Side-chain changes in a nanobody designed against a DUF397 protein

The target was a DUF397 domain-containing protein from Pseudonocardiaceae.

Target sequence: MTTDPRPHAPSRTGWFKSSFSPSQGGCVEVRFEAAAVLVRDTKDRGEGPTLTIDIAAWPGFLDEVTGIAPAGSNHALHIEPQDEGDVRLRAFDGTTLTYTATEWSAFTNGVAAGQFTLHPVA

Starting nanobody, numbered sequentially along the chain: DVQLVESGGGLVQAGGSLRLSCAASGFTFSDYIMYWGRQAPGKGREWVSGINAIVGRAAYASSVKGRFTISRDNAKNTLYLQMNNLKPEDTALYYCAKNKYDIYSGRSGADFAYWGQGTQVTVSS

Computed backbone of the complex, before any changes:
Amino acid sequence: MTTDPRPHAPSRTGWFKSSFSPSQGGCVEVRFEAAAVLVRDTKDRGEGPTLTIDIAAWPGFLDEVTGIAPAGSNHALHIEPQDEGDVRLRAFDGTTLTYTATEWSAFTNGVAAGQFTLHPVA
Amino acid sequence: DVQLVESGGGLVQAGGSLRLSCAASGFTFSDYIMYWGRQAPGKGREWVSGINAIVGRAAYASSVKGRFTISRDNAKNTLYLQMNNLKPEDTALYYCAKNKYDIYSGRSGADFAYWGQGTQVTVSS
């Protein structure tokens, strides 16, 4: 059995999600580009906002997501807890995505499992 | 009972080095994110560094980045902070802390719980 740090293969558009996310419903989707990481919500079907993170700021964002760095420490996105465990991601231009507690937990479990770490060029 | 016992502090000249240790017991050390924090006289607590339970990932406050290195030895249930090129402004009580939740809980974010009594670091000019 082979090990694969990305249990869900990227779509044909290069977007991928946590292996802990359900096959249906909303989730955090991520796309790696040369200078940026893009974040969107699957339930928007590509028609909603996309948050853009400088690639150099991605590791610091993940550090705050996992909790190895404190709230407010990353230089990419504001991570804003909401009622009932929902989480809002807010870019500095004011663009937001809001995830339910379940959607966010699936993402944080994927981050903790190394699924969103920048990989060496193969 | 969770216990965190810091050691390795002392008096050191500016430019010197110290290595702090934190002996942990009462929980499964390898399942938790661990932290170093410090408190200078008359100031609030300041996060210094955190380290993931997963291999090697650490983060640092900007004031110590490049000078301090956090590490852990899960076989010995011990957290370390190597402090190099120490400055008088590094003078503080240094303490380790454990995240309230293990890495499998589905919780995100830093939630500092269960910290030790601390070890004093004094850097003379």
């Amino acid at each position: 059995m082979t090990t694969d740090p990305r249990p869900h293969a990227p779509s044909r558009t290069g977007w991928f999600k946590s292996s802990f996310s359900p096959s249906q419903g909303g989730c955090v989707e991520v796309r790696f580009e040369a200078a940026a990481v893009l974040v969107r919500d699957t339930k928007d079907r590509g028609e909603g906002p996309t948050l853009t993170i400088d690639i150099a700021a991605w590791p610091g964002f993940l550090d705050e997501v996992t909790g190895i760095a404190p709230a407010g420490s990353n230089h990419a996105l504001h991570i804003e807890p909401q009622d009932e465990g929902d989480v809002r991601l807010r870019a500095f231009d004011g663009t937001t995505l809001t995830y339910t507690a379940t959607e966010w937990s699936a993402f944080t479990n994927g981050v903790a499992a190394g699924q969103f770490t920048l990989h060496p060029v193969a | 009972d969770v216990q965190l016992v810091e050691s390795g502090g002392g008096l050191v000249q500016a430019g010197g080095s110290l290595r702090l240790s934190c002996a942990a017991s009462g929980f499964t050390f390898s399942d938790y994110i661990m932290y170093w924090g410090r408190q200078a006289p008359g100031k609030g607590r300041e996060w210094v560094s955190g380290i993931n339970a997963i291999v090697g990932r650490a983060a640092y406050a900007s004031s110590v980045k490049g000078r301090f290195t956090i590490s852990r030895d899960n076989a010995k249930n011990t957290l370390y902070l190597q402090m190099n090129n120490l400055k008088p402004e590094d003078t503080a009580l240094y303490y380790c802390a454990k995240n309230k939740y293990d890495i499998y809980s589905g919780r995100s974010g830093a939630d500092f719980a269960y910290w030790g009594q601390g070890t004093q670091v004094t850097v003379s000019s």

Every structure and outcome described here was predicted by computer, not measured.

Round 1 made the change G109H in the nanobody's CDR3, where Gly109 formed a backbone-to-backbone hydrogen bond with target Val65. The predicted effect was neutral, and the starting design remained the parent sequence. Histidine only grazed target Gly67, and both that bond and the one from binder Ser108 to target Trp104 disappeared. The contacts do not explain why these losses cost so little.

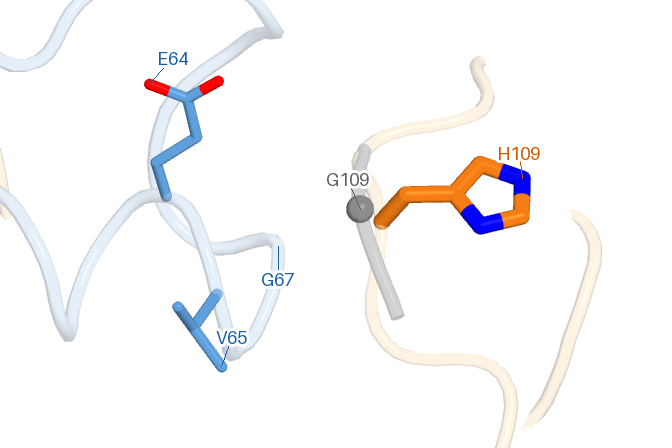
G109H beside target Glu64, Val65 and Gly67, with the old side chain gray, the new one orange and target residues blue. In every panel, a dashed line is a polar contact in that particular model; the text goes by what most predictions agree on, which may be fewer bonds.

Round 2 tried G50M in CDR2, at a glycine that brushed target Ile68. The change was predicted to diminish binding sharply and was dropped. No reliable binding arrangement emerged, perhaps because methionine needed more room than this spot offered.

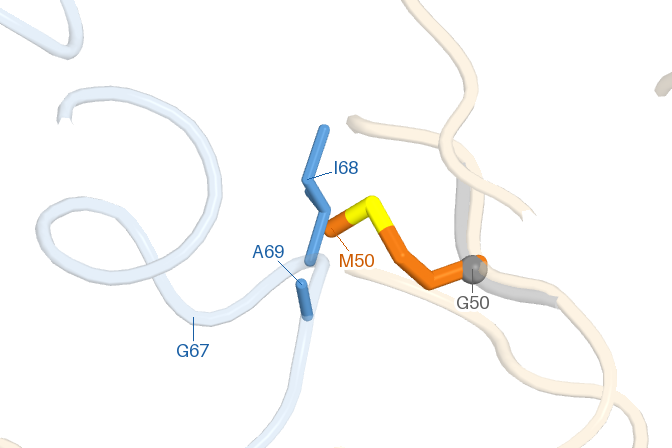
G50M laid onto the earlier design's pose, with target Gly67, Ile68 and Ala69.

Round 3 introduced G106E in CDR3, where glycine lightly touched target Ser105, Thr108 and Asn109. The variant was about level with the parent sequence and was not kept. Glutamate only skimmed target Ser105, apparently finding no partner for its charge.

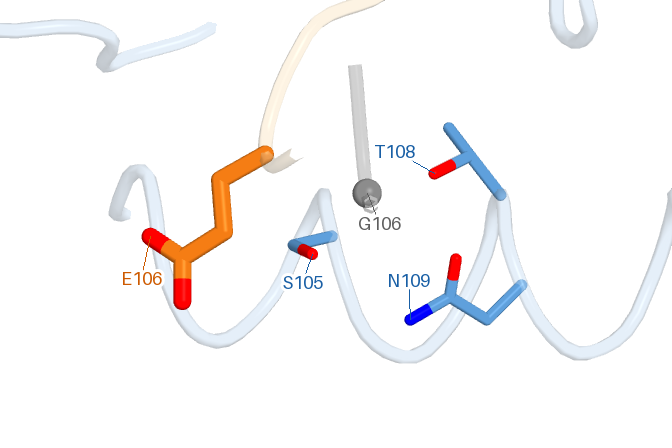
G106E with target Ser105, Thr108 and Asn109.

Round 4 tested I33Y in CDR1, where isoleucine rested against target Thr66, Gly67 and Ile68. The change was expected to hurt and was discarded. The complex could no longer be modelled with confidence, suggesting that the larger ring fitted poorly there.

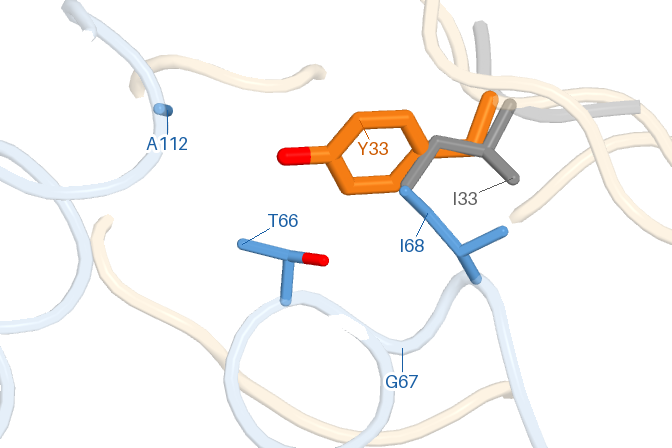
I33Y with target Thr66, Gly67, Ile68 and Ala112.

Round 5 made A59V in CDR2, at an alanine just within reach of target Asp63, Ile68 and Ala69. The predicted effect was positive, and the variant became the parent sequence. Valine packed against all three residues, its two extra methyl groups probably closing a small gap.

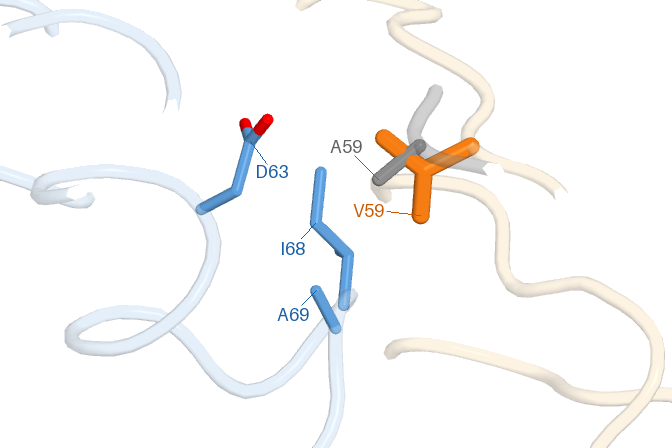
A59V with target Asp63, Ile68 and Ala69.

Round 6 tried Y104T in CDR3, where tyrosine lay against Ala112 and Ala113 on a target helix. The variant was inferior by the score, so tyrosine stayed. Threonine made only faint contact with target Asn109 and was probably too short to cover the nonpolar alanine pair.

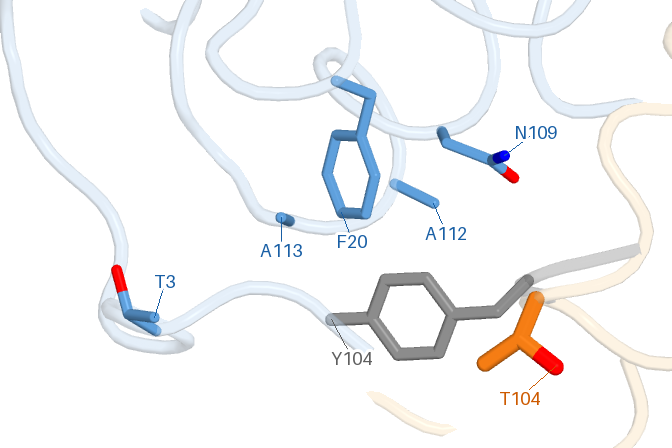
Y104T with target Phe20, Asn109, Ala112 and Ala113.

Round 7 replaced the same tyrosine over the target's alanine pair through Y104L. Predicted binding was essentially unchanged, and the parent sequence stood. Leucine brushed target Asn109 and Ala112, while binder Gly106 lost a backbone hydrogen bond to target Thr108. Being larger and more hydrophobic than threonine may have made leucine an adequate substitute.

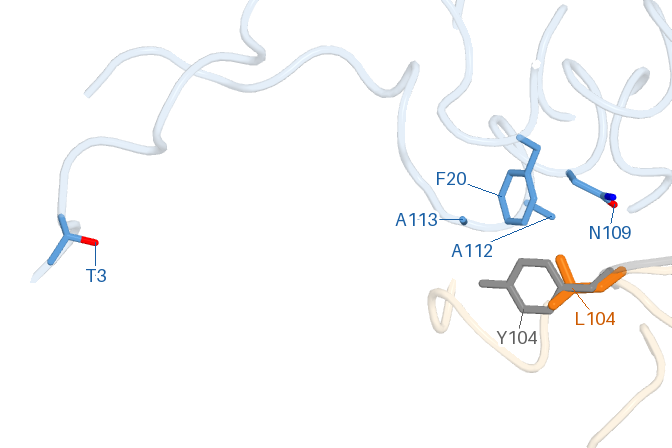
Y104L with target Phe20, Asn109, Ala112 and Ala113.

Round 8 tested R57G in CDR2, where arginine formed a salt bridge with target Asp63 and leaned on both it and target Ile68. The predicted effect was strongly negative, and arginine was retained. The variant had no dependable placement on the target, plausibly because glycine gave up the charge pairing and the packing together.

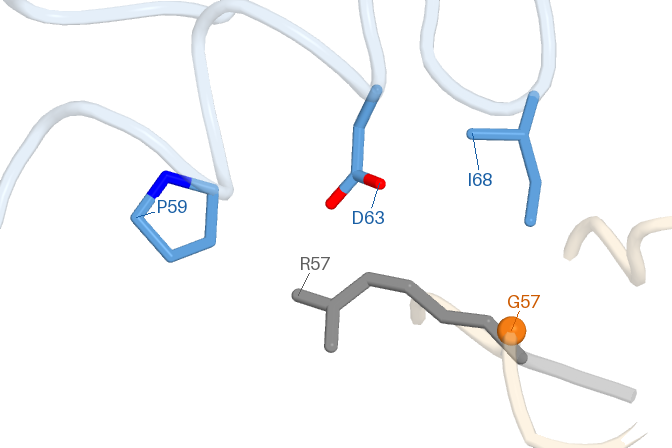
R57G with target Pro59, Asp63 and Ile68.

Round 9 made G106S. In the current parent sequence, this glycine's backbone hydrogen-bonded to target Thr108 and Asn109. The change was predicted to diminish binding and was rejected. Serine settled against target Ser105, while binder Ile33 lost its packing with target Thr66, and binder Ser108 with target Trp104 and Thr108. A side chain may have disturbed the loop's seating, although glutamate had been tolerated in the starting design, which lacked those backbone bonds.

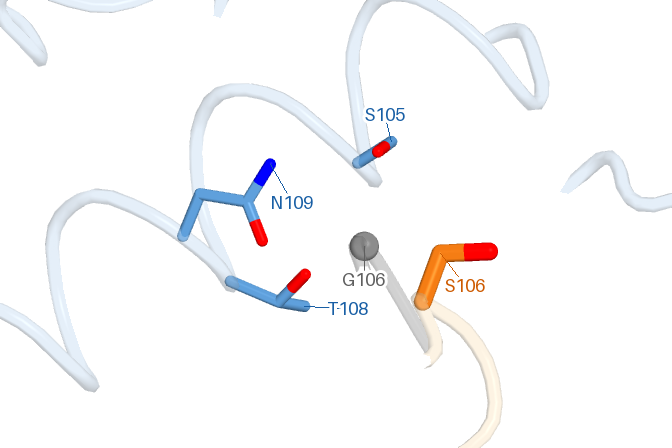
G106S with target Ser105, Thr108 and Asn109.

Round 10 tried R57K, exchanging the arginine on target Asp63 and Ile68 for another positive residue. The variant was far inferior by the score and was set aside. Lysine kept both the salt bridge and the packing, so the contacts do not account for the result. Arginine's flat guanidinium group may offer a hydrogen-bonding geometry that lysine's single amine cannot.

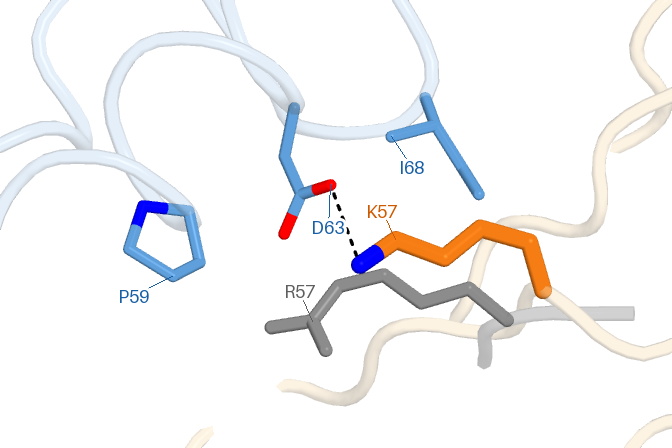
R57K with target Pro59, Asp63 and Ile68.

Round 11 introduced G106Y at the glycine bonded to target Thr108 and Asn109. This was expected to hurt badly, and glycine stayed. Tyrosine merely grazed target Trp104 and Thr108, and the nanobody shifted. Binder Ile33 no longer packed against target Thr66, nor binder Ser108 against target Val65 and Thr108. The rigid ring probably could not fit without displacing its neighbours.

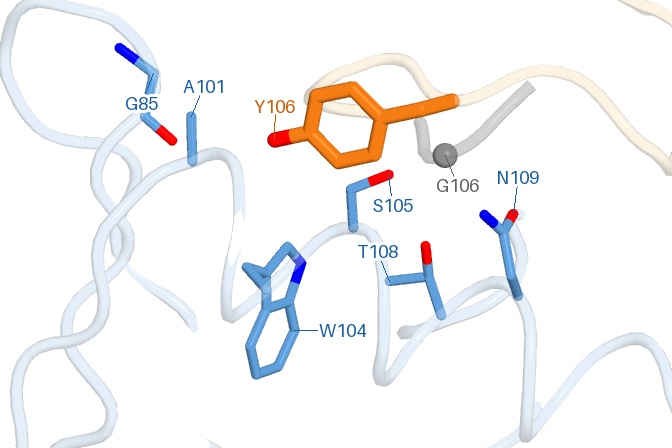
G106Y with target Trp104, Ser105, Thr108 and Asn109.

Round 12 tested S108W in CDR3. The serine nestled against target Val65, Trp104 and Thr108 and hydrogen-bonded to that tryptophan. The predicted effect was negative, and the change was dropped. The new side chain contacted target Thr66, Thr108 and Ala112 and hydrogen-bonded to target Asn109, but binder Gly106 lost its bond to target Thr108. The new contacts apparently did not repay the loss of serine's close fit.

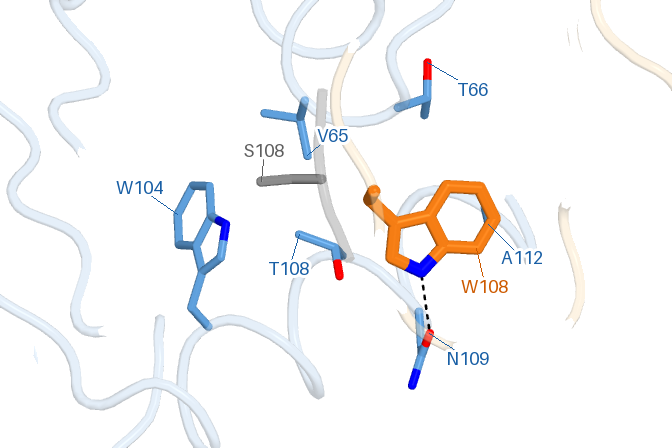
S108W with target Val65, Thr66, Trp104, Thr108, Asn109 and Ala112.

Round 13 made R107A in CDR3, at an arginine in only marginal contact with target Thr108. The variant was inferior by the score and was not adopted. Alanine touched the same residue just as lightly, so the contacts leave this outcome unexplained.

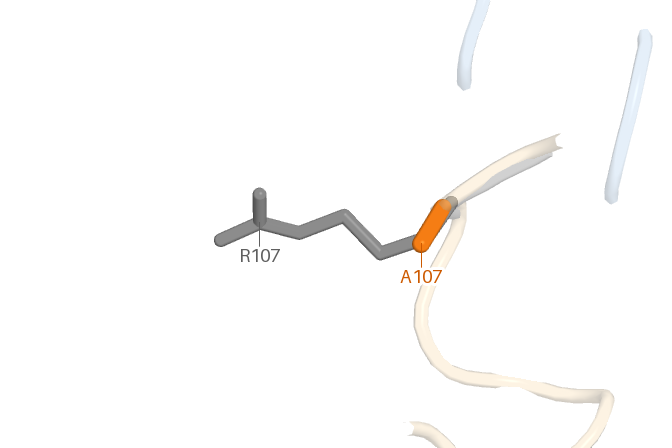
R107A, with no target residue close enough to be drawn.

Round 14 combined Y104L+A110L in CDR3. The tyrosine covered target Ala112 and Ala113, and the alanine sat against target Gly67. The pair was predicted to diminish binding greatly and was discarded. No trustworthy complex was obtained. Since Y104L alone had been neutral, suspicion fell on A110L, though this round could not exclude a joint effect.

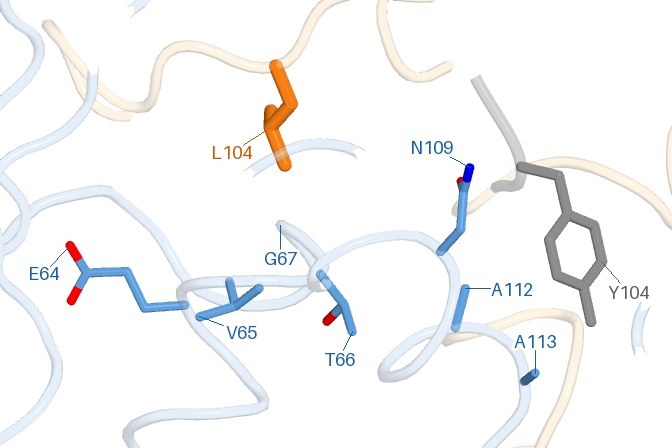
Y104L in the variant laid onto the earlier design's pose, with target Gly67, Asn109, Ala112 and Ala113.

Round 15 tried Y104F, removing the hydroxyl from the ring that lay on target Ala112 and Ala113. The change was predicted to boost binding and joined A59V in the parent sequence. Phenylalanine held both contacts and added packing against target Asn109. Taken with the threonine and leucine results, this suggested that the patch preferred a broad nonpolar side chain and had no need of the hydroxyl.

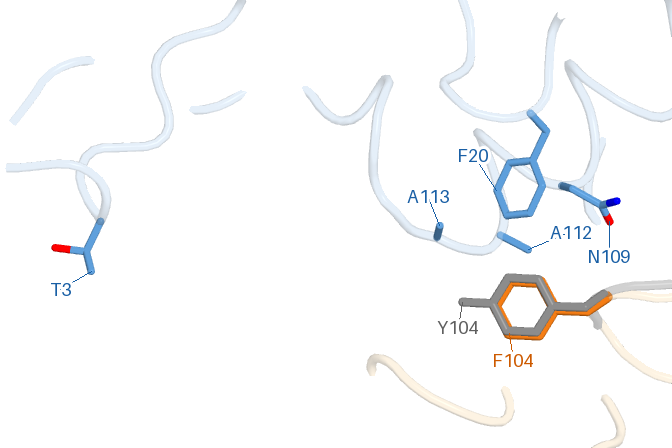
Y104F with target Phe20, Asn109, Ala112 and Ala113.

Round 16 tested A110L alone, at the alanine resting on target Gly67. The predicted effect was strongly negative, so alanine remained. Leucine met target Pro70 instead, and target Val65 lost both its packing with binder Ser108 and its backbone bond with binder Gly109. The larger side chain probably propped this stretch of CDR3 away from the target.

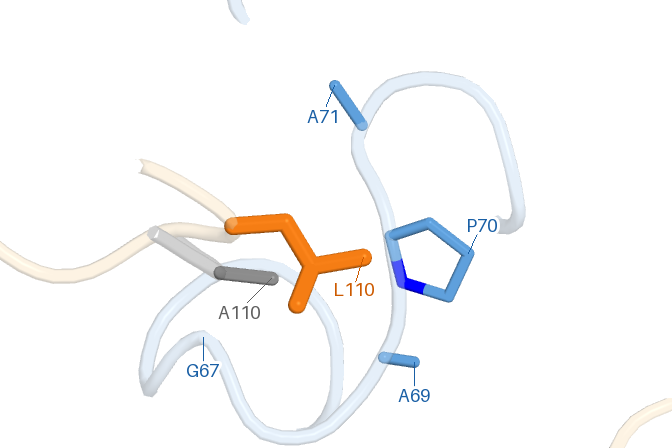
A110L with target Gly67, Ala69, Pro70 and Ala71.

Round 17 combined V55T+V59A in CDR2. Binder Val55 had no consistent target contact, while binder Val59 lay against target Ile68 and Ala69. The variant was superior by the score and became the parent sequence, undoing A59V. Threonine lightly touched target Ala112, Ala113 and Gly114, and the restored alanine packed against target Asp63 and Ile68. Target Ala112 also gained a hydrogen bond from binder Asn52 to its backbone, and packing from binder Ile103. The loops may have settled closer to that helix, but neither change was tried alone in this parent sequence, so neither can take the credit.

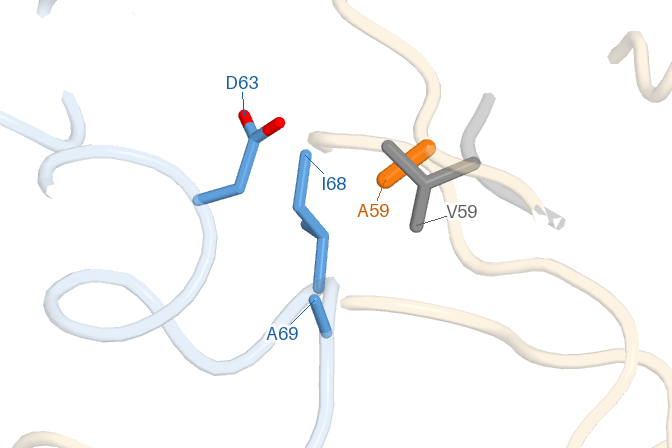
V59A with target Asp63, Ile68 and Ala69.

The best design overall was this last variant, which differed from the start by V55T+Y104F. It was far superior to the starting nanobody by the score, and its interface was predicted with confidence.

Final sequence: DVQLVESGGGLVQAGGSLRLSCAASGFTFSDYIMYWGRQAPGKGREWVSGINAITGRAAYASSVKGRFTISRDNAKNTLYLQMNNLKPEDTALYYCAKNKYDIFSGRSGADFAYWGQGTQVTVSS

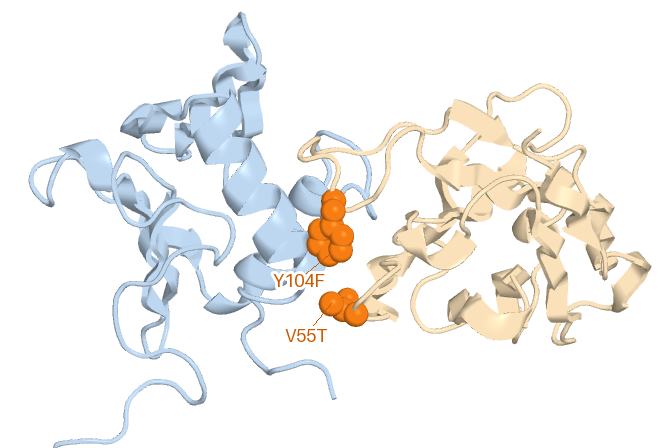
The whole final complex, with the target pale blue, the binder pale orange and the side chains that differ from the start as orange spheres.

The predictions favored a binder that covered two target patches. On the first, from target Asp63 to Pro70, binder Arg57 supplied a salt bridge, and binder Ile33, Tyr35 and Trp47 supplied aliphatic and aromatic packing. The two aromatics also hydrogen-bonded to the target backbone, as did the backbone of binder Gly109. A small hydrophobic residue suited binder position 59, with valine preferred at first and alanine serving alongside Thr55.

On the second patch, the target helix from Trp104 to Ala113, the predictions favored glycine at binder position 106 and serine at 108 for close hydrogen bonding. They also favored a nonpolar ring at binder position 104, which in the final model reached target Phe20 as well, with binder Asn52 and Ile103 holding target Ala112.

The changes to avoid, by these predictions, were added bulk at binder positions 33, 50, 108 and 110, serine or tyrosine at 106, and a short polar residue at 104. Both of the binder arginines tested were worth keeping: Arg107 despite its slight contact, and Arg57 even when the alternative carried the same charge.